A groove lined with leucines and isoleucines and rimmed by arginines, lysines and glutamates poses a double problem: a binder must cover greasy surface without stranding the charges beside it. Here that surface belongs to a bacterial restriction endonuclease, and the binder is an 87-residue minibinder. All structures and binding effects are computed by a model, not measured.

Target sequence: MRFESEEDLYAPVKAFFEGQGYEVKAEVRGCDLVARRGAEPPVVVELKTGFTLPLILQGIDRLALSDHVYLAVAVAEQPARNSLWRRERRGILKLCRRLGLGLLAVHEGGEEKPPLVEPLLDPLPYQPRPNRKRQGLLLKEFAHRVGDPNTGGMTRRPIVTAYRQNALRCAVVLQRQGATKVSEVTRTGSAQAPKILQRDVYGWFQRIERGIYELSPKGEAALETYGDVVKALEEAAAPPLAERHPAKKTRRKPVKR

Starting binder: DDDDDLAEVFNYLFYLTIRHFRRNNGDDEDNLEEAERFIWRILQNLYRAFRDSDDDDLIRHGRSFFNRIRRYFRYYRYYRDDDDDDD

Computed backbone of the complex, before any changes:
């Protein structure tokens, strides 16, 4: 189904948040979509078919109401219809990250596929790069996060999306096995591992060489930060260790004459 | 590095700005004034991402960006009026 208007994005994005336990409402106080879960701060999502200057300004306006603001943009299924997205993706990500805006790519479904929501950025403060000025800003931001409930509270963490859950599955594999091939992370962690490891949205992974990744220091910290989620993921899936040594994977081949 | 990262951000922001205002048929001075207001709002939010301190690189890129926007609207208006003139 092609996305013809912003309204076409609502159902996929709603389903994305509802699958994580959120209650979702449309058009609350001028926001396209608001998601709430228990006593957590609300999440605001602005929906657009394309990435434009007005969308950025709308996102900025929403930051006055909530620190948890996502921009959701449509991505066409056919390569001929998504070339602008592919060319602009790098700039979009860098700009949103600097503004503290989250980003969701809402992929059109095909005749055999439903639409898919891919979280590319969470609404987090810009991460300073190492230098003397930015090190000072980092320390100042740390102090603010301890006393600032808008960073998910003193002890709160960024929202756990389906993408983040899959990234945690990849991180668990790398923590257990060390440097690991992408194909093995795909098999034992997440079918989406190739994109997750390559994109490295959260800085959790380090590429040692072509097709081999290991966990970064931020990834090790993330496993502690999201420890309760990791435990839940392991309990929902059969223990990954039970699959390390299946009775040897021997398949009987048909006897050919 | 960080300076190259900001350069990419401001280059993309320039592209977004020009794309938005090229679709308008309004007066170039009105378009420039609105573009400056939009960009100022964005810059204020970029400064907020660094909390209570200014970034010399961010300020330098921001000033350069305003000058680039002003030059674009001047040249765009000029070329539209005098297509064949050598300037």

Each step is compared with the reference, the best design so far, and its mutations are kept only if it becomes the new reference. Mutated residues are always the binder's, and the partners they touch are the target's.

In helix 1, L16 rests on the target's F51 and T52. In helix 2, R41 lies against L57 and pairs with D61, while loop residue F50 meets Y126. Do L16→D, R41→N and F50→M make predicted binding tighter, looser or the same? Much looser. The binder sits differently, N41 has no steady partner, and D16 and M50 only graze the target. Placing a carboxylate beside a phenyl ring and losing a salt bridge may both cost.

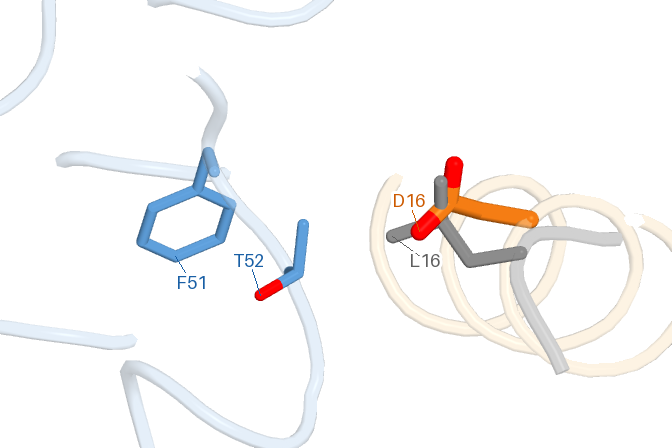
L16→D beside target F51 and T52, with the old side chain gray, the new one orange and target residues blue. Here and below, any dashes link polar atoms that lie close in one sampled model; only those that persist from model to model count as bonds in the text.

L6 leans on the target's R98, and Y15 hydrogen-bonds to E88. What is the verdict on L6→D, Y15→F, L16→A and R41→E? Unfavorable: far weaker predicted binding. D6 gains a salt bridge to R98, but F15 and A16 hardly reach the target, and E41 holds nothing. An acid at 41 probably suits the target's acidic D61 poorly.

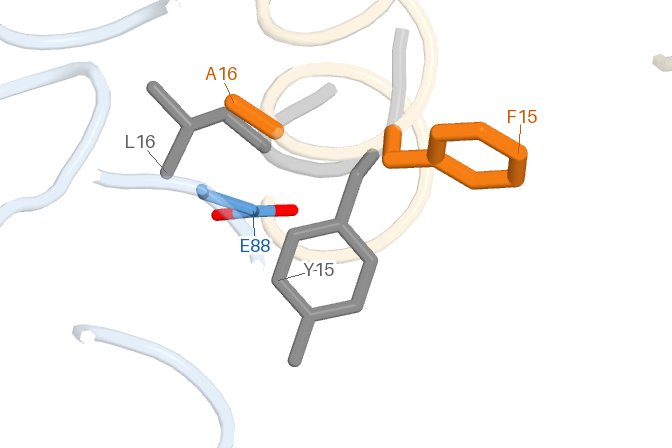
L16→A and Y15→F, with target E88.

V9 touches the target's K94 and L95. Y12 nestles among F51, G91, I92 and L95 and hydrogen-bonds to E88, while D56 in helix 3 has no steady partner. Are V9→K, Y12→F, L16→A and D56→E tolerated? No, predicted affinity falls sharply. The model cannot place the binder reliably, so explanations are tentative, but a lysine facing the target's K94 invites repulsion.

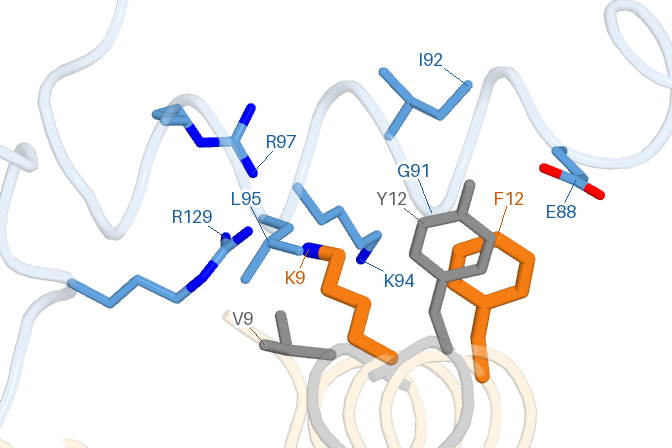
Y12→F and V9→K near target E88, I92, K94 and L95.

E8 forms salt bridges with the target's R90 and K94, and D55 brushes K133 and R134. Would a variant with L6→I, E8→V, F50→I and D55→N be preferred? No, the reference is predicted to bind far better. No dependable pose emerges. Removing acids that face basic residues is one possible cause.

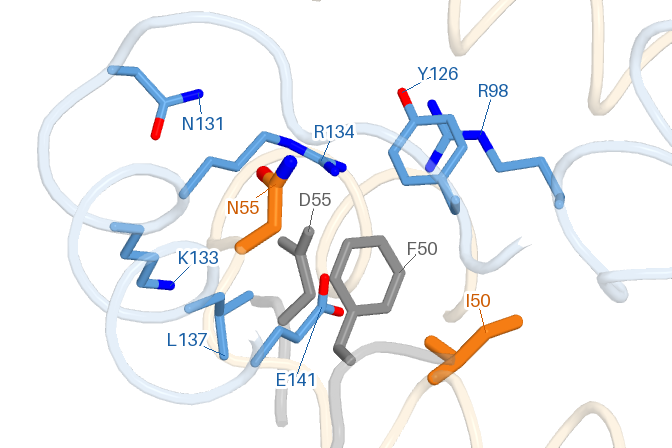
F50→I and D55→N near target Y126, K133 and R134.

D5 pairs with the target's K94 and R98, and T17 touches L53. Would you expect D5→A, E8→A, T17→V and R41→L to help? No, they are predicted to hinder engagement severely. The placement is uncertain, but nonpolar side chains cannot replace the salt bridges of D5, E8 and R41.

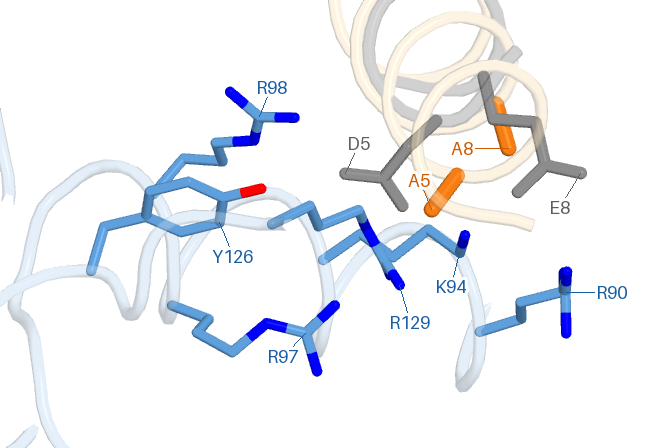
D5→A and E8→A near target R90, K94 and R98.

H20 lies against the target's L53 and P54. With L6→V, H20→Y and R41→H, is modelled binding tighter, looser or the same? Far looser. Y20 keeps both neighbors, but V6 lets go of R98, H41 makes no salt bridge, and the binder's D2 also loses R98. Lost charge pairing may be responsible.

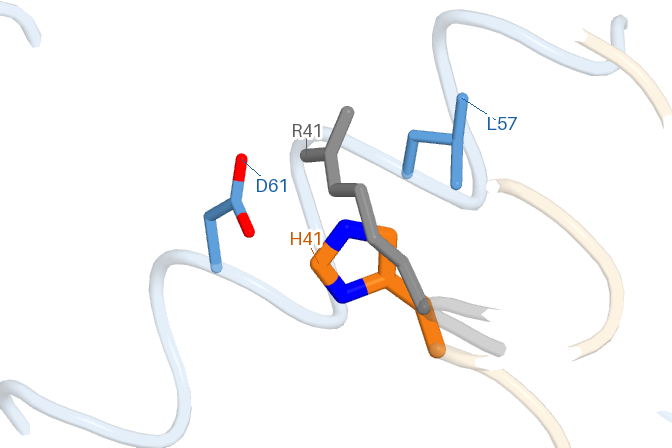
R41→H beside target L57 and D61.

D2 pairs with the target's R98, while R19 binds E88 and the backbone of F51. What is the verdict on D2→A, D5→E and R19→Q? Unfavorable: much weaker computed binding, with no trustworthy pose. E5 remains acidic, so the charges removed at 2 and 19 are the likelier suspects.

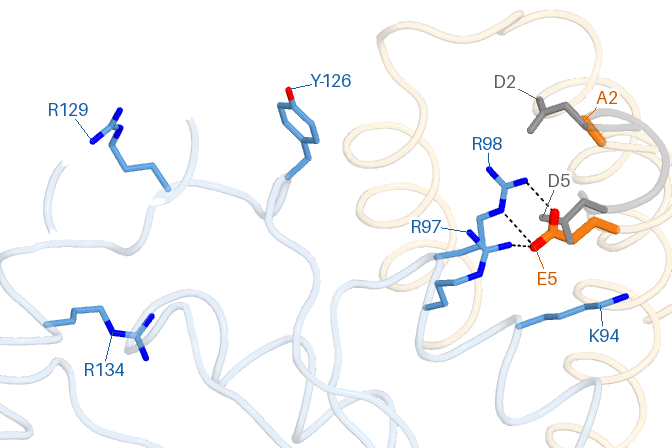
D5→E and D2→A near target K94 and R98.

L13 skims the target's L53 and L95, and A49 skims R98 and Y126. Are L6→F, L13→V and A49→H tolerated? No, much predicted affinity is lost. Yet F6 keeps R98, V13 meets L95, and H49 hydrogen-bonds to the L99 backbone. The binder's R41 and I42 slip off L57 and I56, though the contacts hardly explain so large a drop.

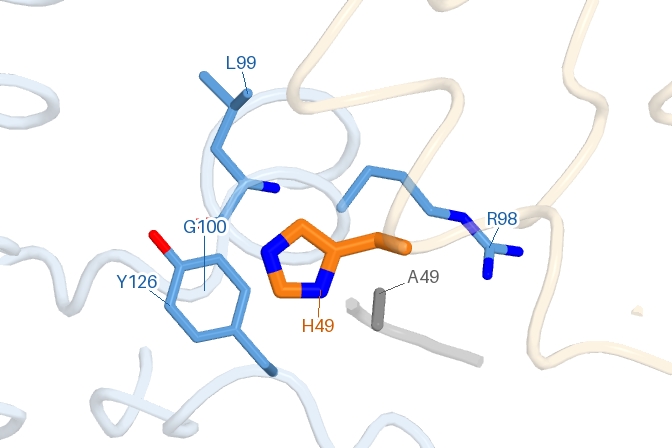
A49→H among target R98, L99, G100 and Y126.

N45, in helix 2, touches the target's I60. Would a variant with D5→E, R41→K, N45→R and A49→S be preferred? Yes, it is predicted to bind better and becomes the reference. In a shifted pose, E5 still pairs with R98 and K41 with D61. R45 stretches across I60, L63 and L99 and bonds to the L99 backbone, while S49 bonds to that of R98. Adding backbone hydrogen bonds while keeping these charge pairs plausibly helps, although no mutation is tested alone.

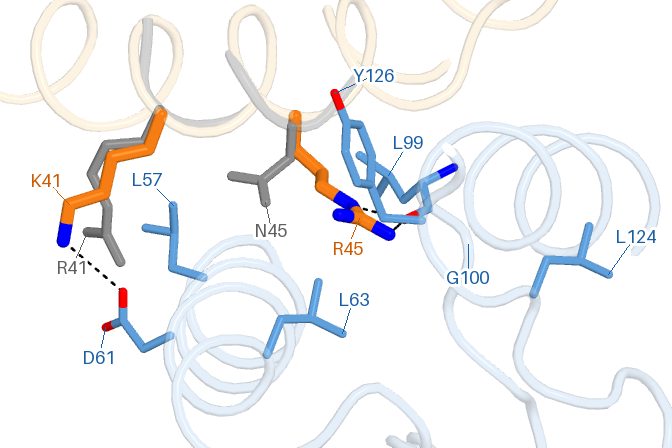
N45→R and R41→K near target L57, D61, L63 and L99.

E5 now contacts the target's K94 and R98, and L16 contacts F51; E33 and R74 have no steady partners. Would you expect E5→Y, L16→Y, E33→Q and R74→H to help? No, predicted engagement suffers badly, and the model settles on no convincing pose. The tyrosines may crowd helix 1, and one displaces a paired acid.

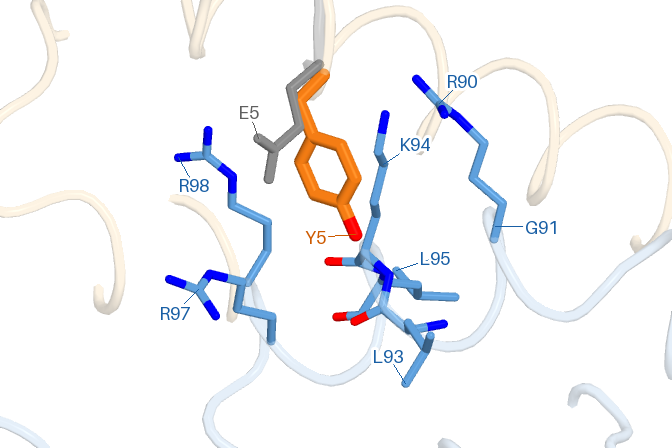
E5→Y near target K94, R97 and R98.

R19 still holds the target's E88 and F51, S49 bonds to the R98 backbone, and E29 is unengaged. Do R19→E, E29→I and S49→E make computed binding tighter, looser or the same? Much looser. E19 and I29 find no partner, E49 loses the hydrogen bond, and links to the target's R129 disappear. Charge reversal opposite E88 probably contributes.

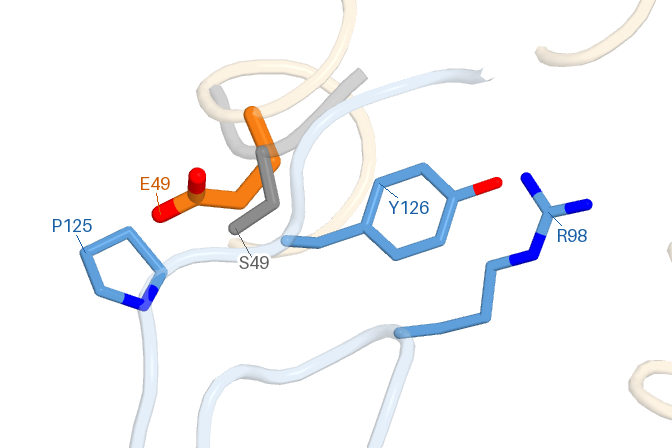
S49→E beside target R98, P125 and Y126.

Y12 still sits by the target's E88, G91 and I92, L13 skims L95, and L43 touches F142. What is the verdict on E5→D, Y12→I, L13→I and L43→Y? Indifferent: no real predicted change, so the reference stays. D5 pairs with K94, I12 covers G91 and I92, I13 meets L95, and Y43 disengages. Position 12 apparently can manage without a ring or hydroxyl.

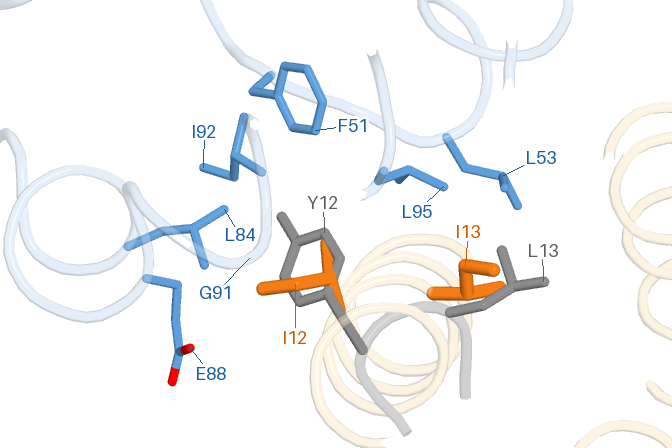
Y12→I and L13→I among target E88, G91, I92 and L95.

T17 grazes the target's L53 and D54 grazes R98. In helix 3, I59 rests on F142 and F66 has no steady partner. Are T17→W, D54→E, I59→W and F66→A tolerated? No, predicted affinity drops. W17 reaches L53 and W59 moves to L138, while E54 and A66 add nothing. The contacts leave the loss unexplained, though removing F66 might loosen the binder's own core.

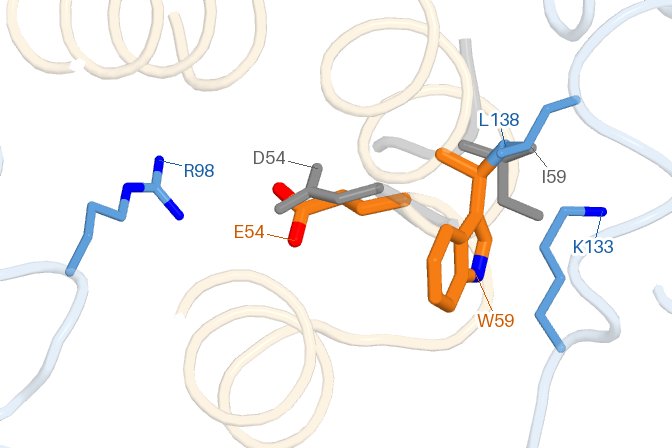
I59→W and D54→E near target R98, K133 and L138.

W40, in helix 2, touches the target's A143, and E5 pairs with R98. Would a variant with E5→R, E29→Y, E33→Q and W40→H be preferred? No, the reference is predicted to bind better. R5 scarcely meets R98, the other three have no steady contact, and the binder's D2 loses its salt bridge. Positive charge likely fits poorly in this basic patch.

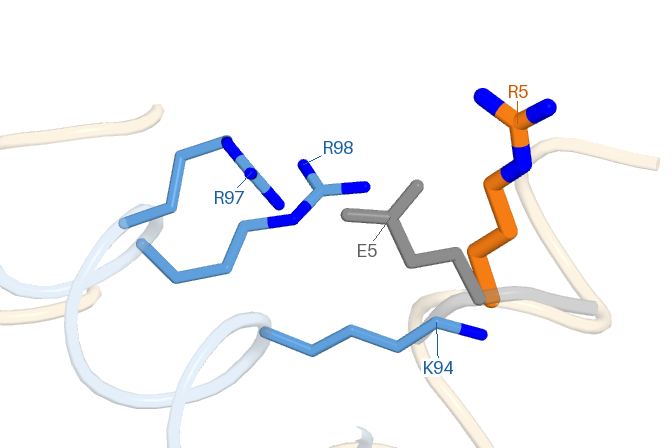
E5→R facing target K94, R97 and R98.

Along helix 1, V9 meets the target's K94 and L95, Y12 its E88, G91 and I92, and H20 its L53 and P54. Would you expect V9→I, Y12→V and H20→Y to help? Yes, they are predicted to help, and this variant becomes the reference. I9 keeps both partners, V12 covers G91 and I92, and Y20 rests on P54. The binder's N11 now hydrogen-bonds to E88, as Y15 and R19 give up their bonds to it. Compact branched side chains may let the helix seat better. H20→Y also appeared in a much poorer design, so its own effect is unclear.

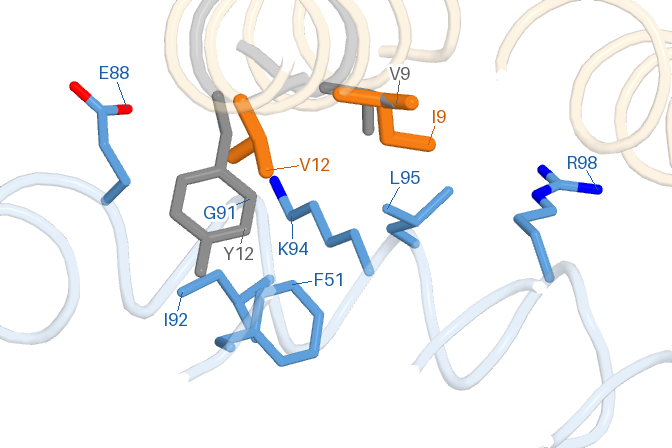
Y12→V and V9→I near target G91, I92, K94 and L95.

R48 lies against the target's P128 and Q135, and both R48 and R51 bond through their backbones to R129. D2 pairs with R98, and A35 brushes L53. With D2→E, A35→V, R48→L and R51→Y, is modelled binding tighter, looser or the same? Looser. E2 and V35 are unattached, L48 moves to Y126, and Y51 only grazes R134. Losing the R129 bonds and the D2 salt bridge probably matters.

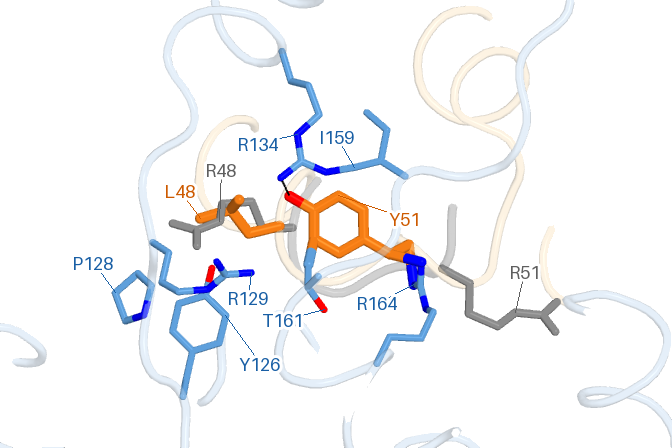
R48→L and R51→Y near target Y126, P128, R129 and R134.

N11 hydrogen-bonds to the target's E88, Y15 lies on L84 and E88, and F73 is unengaged. What is the verdict on N11→R, Y15→E and F73→H? Indifferent: predicted binding holds about level, and the reference stays. R11 forms a salt bridge with E88, E15 keeps only L84, and H73 has no steady partner. The new charge pair may merely offset lost aromatic packing.

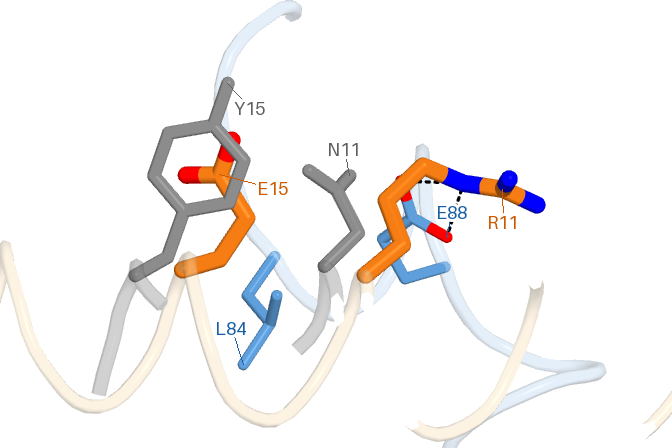
Y15→E and N11→R beside target L84 and E88.

The best design overall carries D5→E, V9→I, Y12→V, H20→Y, R41→K, N45→R and A49→S. It is predicted to bind better than the start, with a confidently modelled interface.

Final binder: DDDDELAEIFNVLFYLTIRYFRRNNGDDEDNLEEAERFIWKILQRLYRSFRDSDDDDLIRHGRSFFNRIRRYFRYYRYYRDDDDDDD

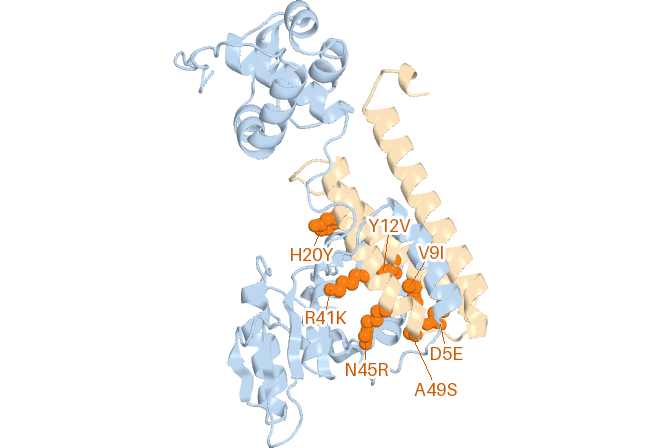
The final complex, with the target pale blue, the binder pale orange and the changed side chains as orange spheres.

For this target, the predictions favor acids at binder positions 2, 5 and 8, facing the target's R90, K94 and R98. They favor branched hydrophobic residues at 9 and 12, against its G91, I92 and L95, leucine at 16 beside its F51, and a hydrogen-bond donor near its E88.

In helix 2, the favored design lays F38, I39 and I42 over the target's L53, I56 and L57. It has a long basic residue at 41, an arginine at 45 reaching the target's L99 backbone, and a small serine at 49. Binder residues 48 to 52 grip the target's loop at R129.

Since mutations always come in groups, the warnings are inferences: avoid stripping the acids from helix 1, placing positive charge opposite the target's K94 and R98, putting acids at binder positions 16, 19 or 41, or disturbing the backbone bonds to the target's R129.